User: My target is the lipoprotein BsmA from Pseudomonadota, and my binder is a nanobody.

Target: MRTLPLLLLTLTLSGCSALRQTPQPPPPPTHQAQEISRAQSSNLPRLGSITSTSRGSPDDAQREIAQKANAAGATYYQIVALSETIMPGLWYASAVLYGPATSAAGSTQQ

Starting nanobody: EVQLVESGGGLVQPGGSLRLSCAASGFTFSDHLMSWVRQAPGKGLEWVATIGLDGLYTDYVDSVKGRFTISRDNAKKSLYLQMNSLRAEDTAVYYCARNVYGEGAFDYRGQGTLVTVSS

Folding the sequences together gives this model.
């Protein structure tokens, strides 16, 4: 009798689902578009995308993205690319815009 | 200066159709979420529909789903609302609006366009 079959029974099976990120709730809406993670975006309506190209630093490109998301009327944005272009000191960013978990129901402005 | 100018309203019989238009100027139209909102006589403002920046995302109040279609033409800086199978309860002044800061608030500026649905 060989003990080799018992070694096969000790192998654990790890499911691929253990590697997936669990969806997370986004933060409560505010008067400004808020940066969210990919896990926070899973149940939100996708509204479109925006880009920026800014001289200086990656922070300058991110700041322009935040300003554009705000001006667009988006509730949330997720930055999905941030890189220096071929031109040194010129930074590219892109973001996906998201709405709230529910359709707009709100007040009017003039 | 930001301007939003609505047109295309009128008197129509129940079951009829209308197409509303909104001409936008004074801002980068393609950078904004846009909505239609309406106000029935003696009532508060009601959200009708919202469209995403590139026109792929749309959403509607339940009472108009399947009857109304929101669209935009970014090259013409124009927003549209195709209204089919109109009902008396659709009677309202319709306003073109920009969505404001993720709270579902609306920045509307025009006089609106009156839609009257009557037998």

How does it sit?

Expert: Every structure and outcome here reflects a computed view of the interface, not a laboratory measurement. Numbering runs sequentially along each chain, without an antibody scheme.

In CDR1, His32 hydrogen-bonds to the backbone of target Ala71, while Leu33 rests against target Leu47 and Gly73 and pairs backbones with Ala72. In CDR2, Leu53 makes a backbone hydrogen bond with target Leu47 and touches Leu97, and Tyr57 lies against target Pro45 and Leu47. In CDR3, Tyr101 meets target His31 and Asn70, and Glu103 hydrogen-bonds to that histidine. Framework Trp47 touches target Ala104.

User: Binder Asp31 only grazes target Ala72. Would ordering D31E give me a better binder than I have now?

Expert: Yes, a better one is predicted. Glu31 lies against target Lys68 and forms a salt bridge with it, probably because the extra methylene brings the carboxylate within reach. This variant becomes the baseline.

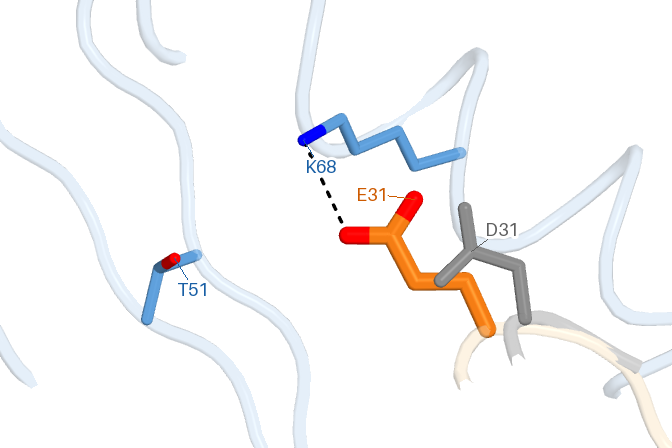
D31E beside target Thr51 and Lys68, with the old side chain gray, the new one orange and target residues blue. Only one of the repeated predictions is pictured each time, with dashes for its possible hydrogen bonds; the description keeps to bonds found in a majority of the models.

User: Binder Phe106 has no steady contact with the target. Will the target be bound less tightly after F106Y?

Expert: No, about equally tightly in the prediction. Tyr106 finds no lasting partner either, so the added hydroxyl seems to offer nothing. The baseline keeps Phe106.

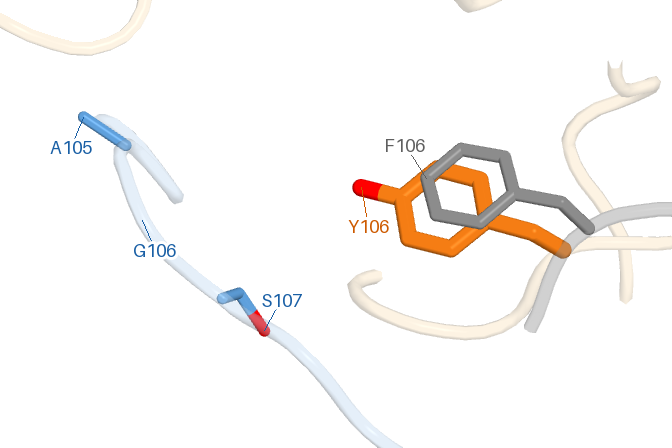
F106Y beside target Ala105, Gly106 and Ser107.

User: Binder Gly104 also lacks a steady contact. Does G104T render the binder less effective?

Expert: No, it is expected to be about as effective, and Gly104 stays. Thr104 makes no lasting contact. The pose shifts, adding a backbone hydrogen bond between binder Gly102 and target Gly73, while binder Leu33 and Trp47 lose packing against target Ala72 and Ala105, respectively. These changes may cancel.

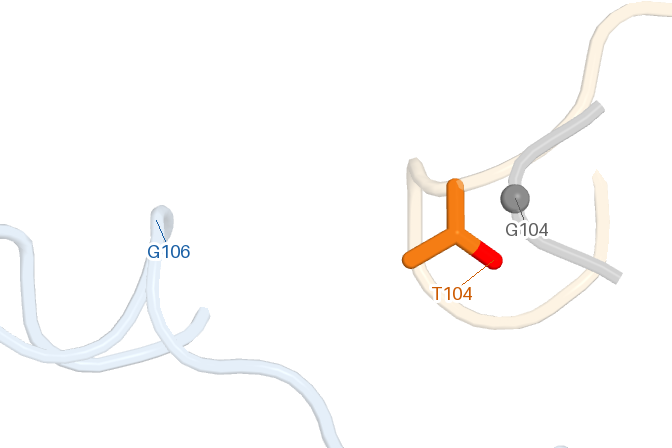
G104T beside target Gly106.

User: In the current baseline, binder Glu103 has no steady hold on the target. Does E103F favour binding or disfavour it?

Expert: It favours predicted binding and joins the baseline. Phe103 has no steady partner in this pose either. Elsewhere, binder Phe106 gains packing against target Thr108, and binder Leu33 loses packing against target Ala72. The contacts do not clearly explain the gain.

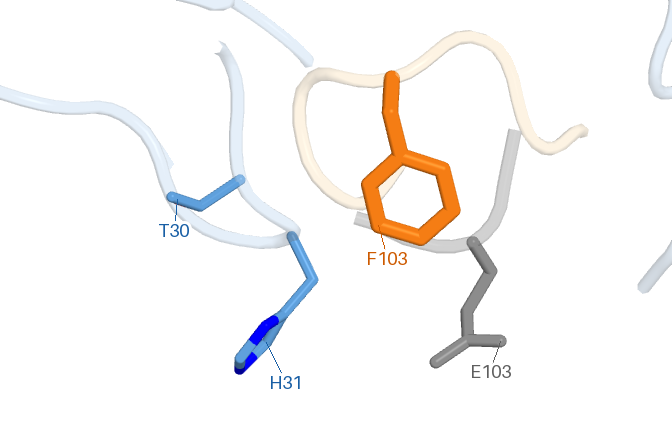
E103F beside target Thr30 and His31, with the old binder laid onto the new pose.

User: Binder Glu31 has its salt bridge to target Lys68. Would E31R make the binder better?

Expert: Probably not; it looks far worse, and the nanobody can no longer be placed with confidence. Reversing the charge likely turns attraction to the lysine into repulsion. Taken with the aspartate result, this suggests that both negative charge and reach matter. Glu31 stays.

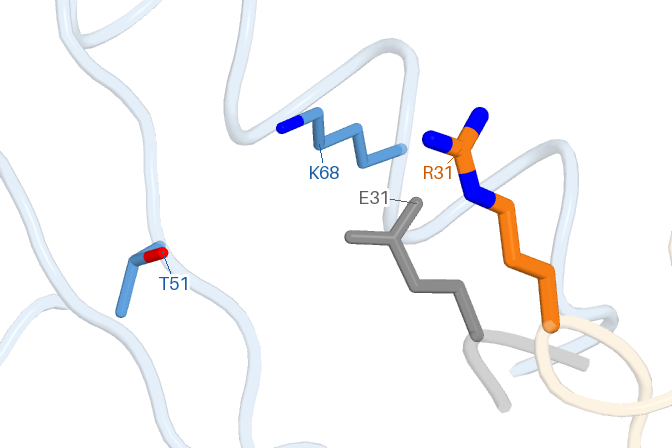
E31R beside target Thr51 and Lys68.

User: Binder Asp54 brushes target Leu47 and Gly48. Would ordering D54Y give me a better binder?

Expert: No, a far worse one is predicted, with no reliable pose to read contacts from. The bulky ring may not fit beside the target strand, or the aspartate may help shape CDR2. The baseline keeps Asp54.

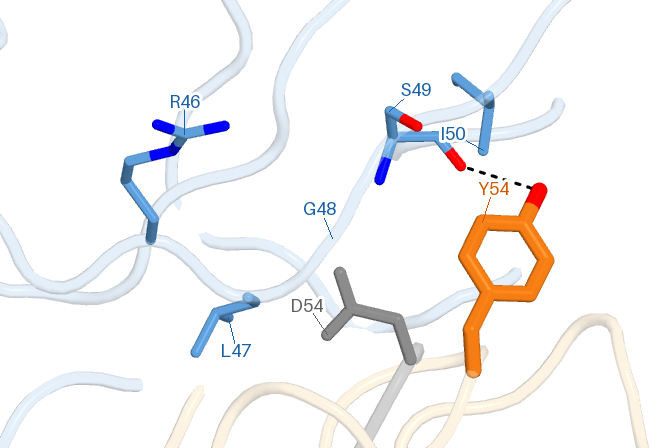
D54Y beside the target stretch from Arg46 to Ile50.

User: Binder Phe106 now leans on target Thr108. Will the target be bound less tightly after F106T?

Expert: Yes, less tightly by the prediction, so Phe106 stays. Thr106 has no steady target contact. Since tyrosine is tolerated on an earlier baseline, this position seems to prefer a large aromatic side chain, for reach or for supporting the loop.

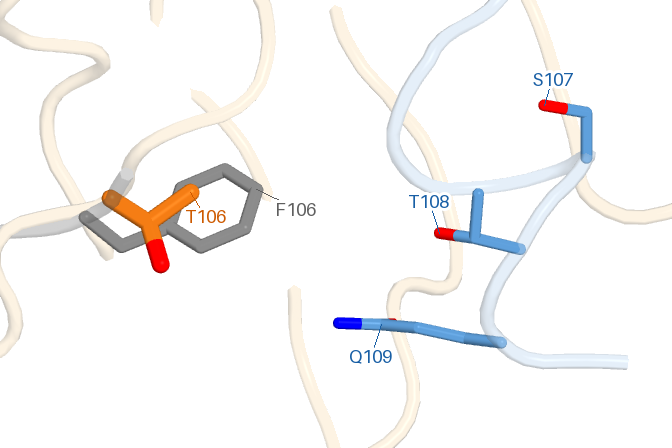
F106T beside target Ser107, Thr108 and Gln109.

User: The backbone of binder Gly102 hydrogen-bonds to target Thr75. Does G102V render the binder less effective?

Expert: Yes, it is modelled as less effective. Val102 touches target Thr75, but the hydrogen bond is gone. Glycine probably allows a backbone shape that branched valine resists, and it remains in the baseline.

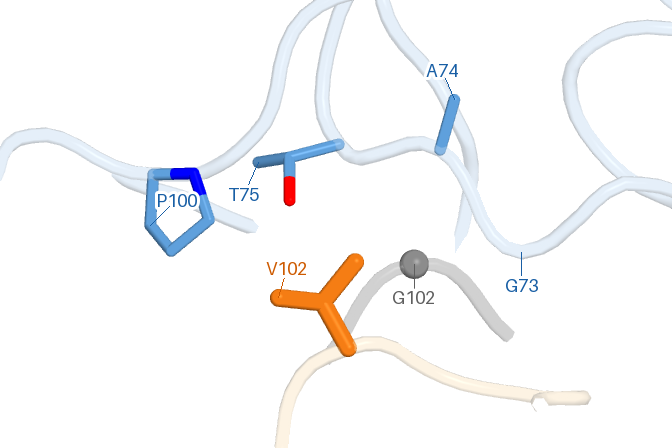
G102V beside target Gly73, Ala74, Thr75 and Pro100.

User: Binder Gly104 now skims target Ala104 and Ser107. Does G104Y favour binding or disfavour it?

Expert: It favours it in the prediction, and the substitution is carried forward. Tyr104 settles against target Pro100, a common pairing of rings. The pose shifts: binder Asn99 pairs backbones with target Gly73, and binder Tyr101 does so with target Asn70 while also packing against it. Binder Trp47 and Phe106 release target Ala105 and Thr108. The benefit may come from the new seating as much as from the ring contact.

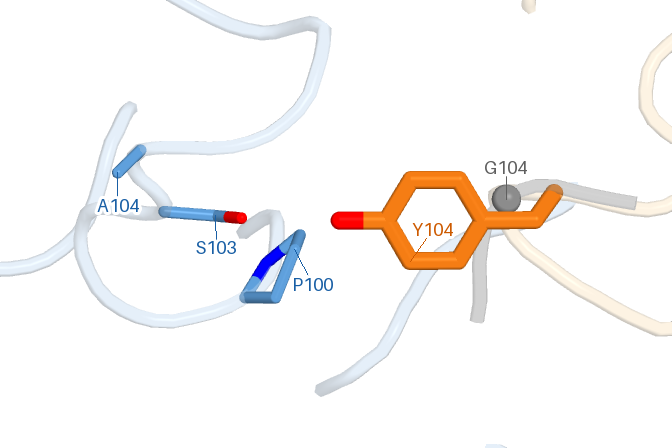
G104Y beside target Pro100, Ser103 and Ala104.

User: Binder Tyr101 has that backbone bond and lies against target Asn70 and Ala71. Would Y101F make the binder better?

Expert: Probably not; predicted binding looks unchanged. Phe101 meets target His31 instead, in a shifted pose. Binder Leu45 and Phe106 reach target Thr108, and binder Gly102 bonds to target Thr75, while binder Asn99 loses its bond to target Gly73. This looks like an even trade, and Tyr101 stays.

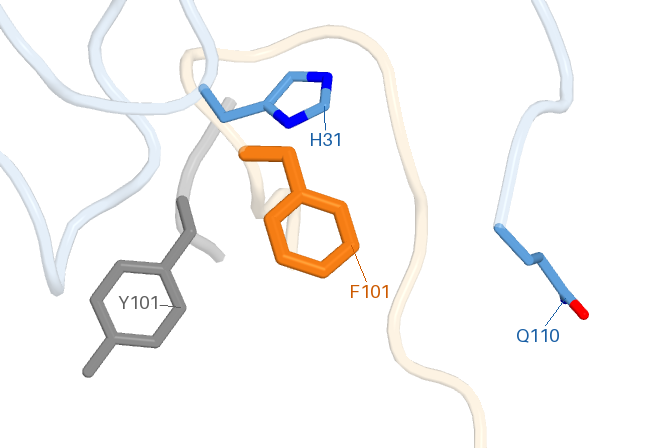
Y101F beside target His31 and Gln110, with the old binder laid onto the new pose.

User: Binder Leu33 rests on target Leu47 and Gly73 and pairs backbones with Ala72. Would ordering L33A give me a better binder?

Expert: No, a worse one is expected. Ala33 keeps the backbone bond but loses the packing. As the pose shifts, binder Glu31 loses packing against target Lys68, and binder Asn99 and Tyr101 lose their backbone bonds. New contacts from CDR3 to target Pro29, His31 and Thr75 apparently cannot replace leucine's hydrophobic bulk. Leu33 stays.

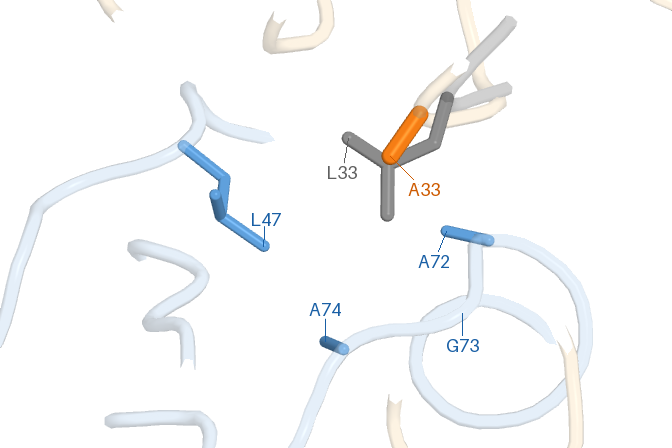
L33A beside target Leu47, Ala72, Gly73 and Ala74.

User: Binder Asn99 shares a backbone hydrogen bond with target Gly73. Will the target be bound less tightly after N99Y?

Expert: Yes, far less tightly in the prediction. Tyr99 only grazes target Ala72 and Gly73, and in the altered pose binder Tyr101 loses its hold on target Asn70 and Ala71. The ring may disturb the shape of CDR3. Asn99 stays.

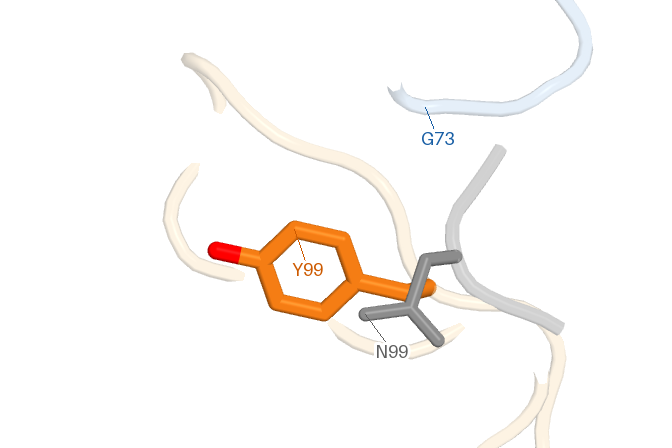
N99Y beside target Gly73.

User: Starting from the same Asn99, bonded to target Gly73, does N99S render the binder less effective?

Expert: Yes, it is computed to be far less effective, so the baseline stands. Ser99 just brushes target Ala72 and Gly73. The pose moves, binder Tyr101 trades target Asn70 for His31, binder Gly102 bonds to target Gly73, and binder Glu31 loses packing against target Lys68. With both a larger and a smaller residue faring badly, asparagine's particular shape and polarity probably organize the loop.

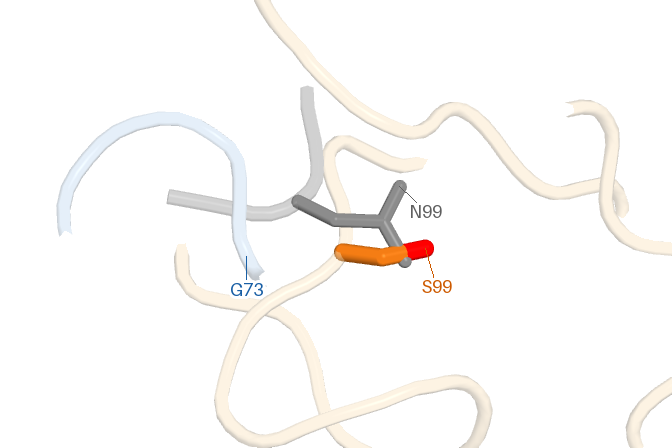
N99S beside target Gly73.

User: Binder Val100 lightly touches target Asn70 and Ala71. Does V100A favour binding or disfavour it?

Expert: It favours modelled binding and enters the baseline. Ala100 makes only glancing contact with those residues and target Gly73, and binder Asn99 loses its backbone bond, so the contacts do not explain the gain. A smaller side chain may let the loop settle more easily. Asparagine's value also seems to lie beyond that one bond.

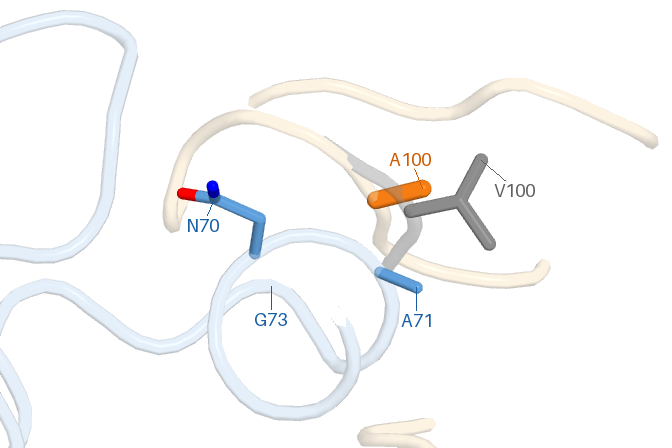
V100A beside target Asn70, Ala71 and Gly73.

User: Binder Tyr104 sits against target Pro100. Would Y104R make the binder better?

Expert: Probably not; the prediction looks unchanged, and Tyr104 stays. Arg104 merely skims target Ser107, so the proline contact appears dispensable. With threonine matching glycine and arginine matching tyrosine, size may matter more than aromaticity, though the baselines differ.

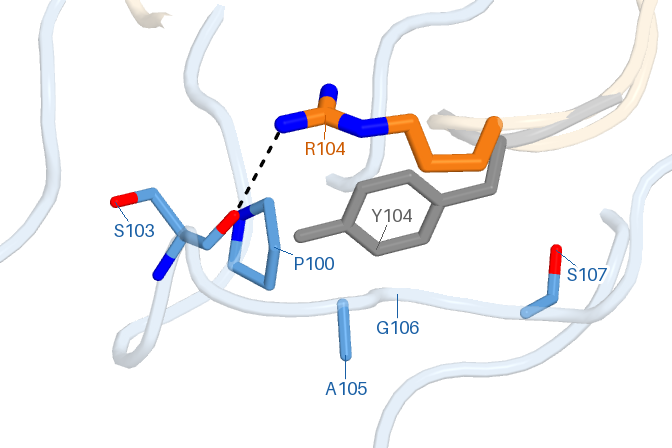
Y104R beside target Pro100, Ser103 and Ser107.

User: Binder Leu56 has no lasting target contact. Would ordering L56T give me a better binder?

Expert: No, an equivalent one is predicted. Thr56 also stays clear of the target, which probably explains the indifference. The baseline keeps Leu56.

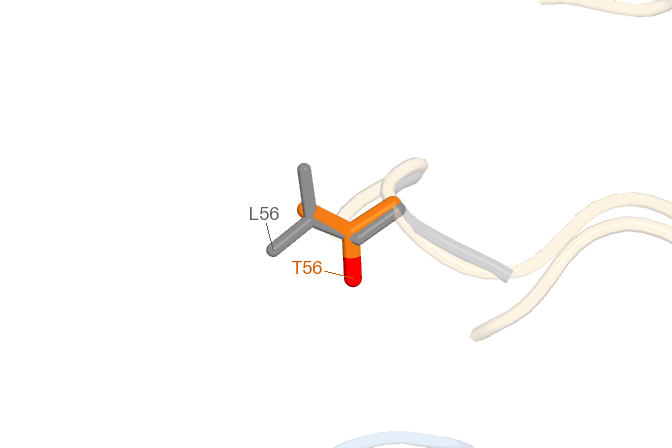
L56T, with no target residue close enough to be drawn.

User: Which variant ranks best overall?

Expert: The one combining D31E, V100A, E103F and G104Y. It is predicted to bind far better than the start, with a confidently modelled interface.

Its sequence: EVQLVESGGGLVQPGGSLRLSCAASGFTFSEHLMSWVRQAPGKGLEWVATIGLDGLYTDYVDSVKGRFTISRDNAKKSLYLQMNSLRAEDTAVYYCARNAYGFYAFDYRGQGTLVTVSS

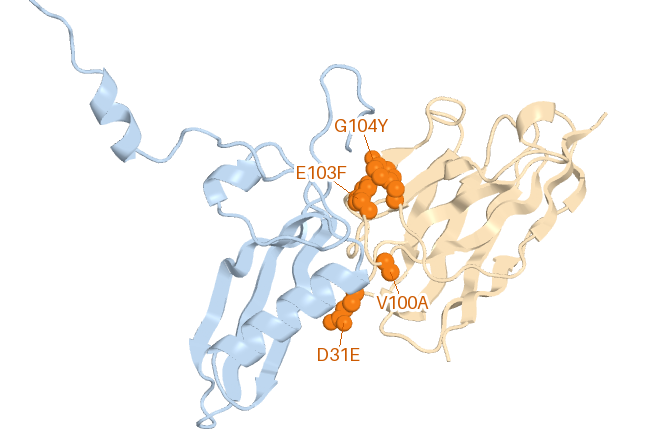
The final complex, with the target pale blue, the binder pale orange and the side chains that differ from the start as orange spheres.

User: What does this target want from a binder?

Expert: The predictions favour hydrophobic cover around target Leu47, supplied by binder Leu33, Tyr57 and Phe103. In the final pose, Phe103 also lies against target Gly99 and Pro100. Backbone hydrogen bonds frame this patch, joining binder Leu33, Leu53, Tyr101 and Phe103 to target Ala72, Leu47, Asn70 and Gly73, respectively. Along the target helix, binder His32 bonds to the backbone of target Ala71, and a glutamate at binder position 31 reaches target Lys68.

In the binder's CDR3, they favour asparagine at 99, a small residue at 100, glycine at 102, a large side chain at 104 and an aromatic ring at 106. Tyrosine and phenylalanine serve equally at 101. The binder substitutions to avoid are a positive charge at 31, trimming Leu33 or Phe106, a bulky ring at 54, and replacing Asn99 or Gly102, even where the existing side chain seems to do little at the interface.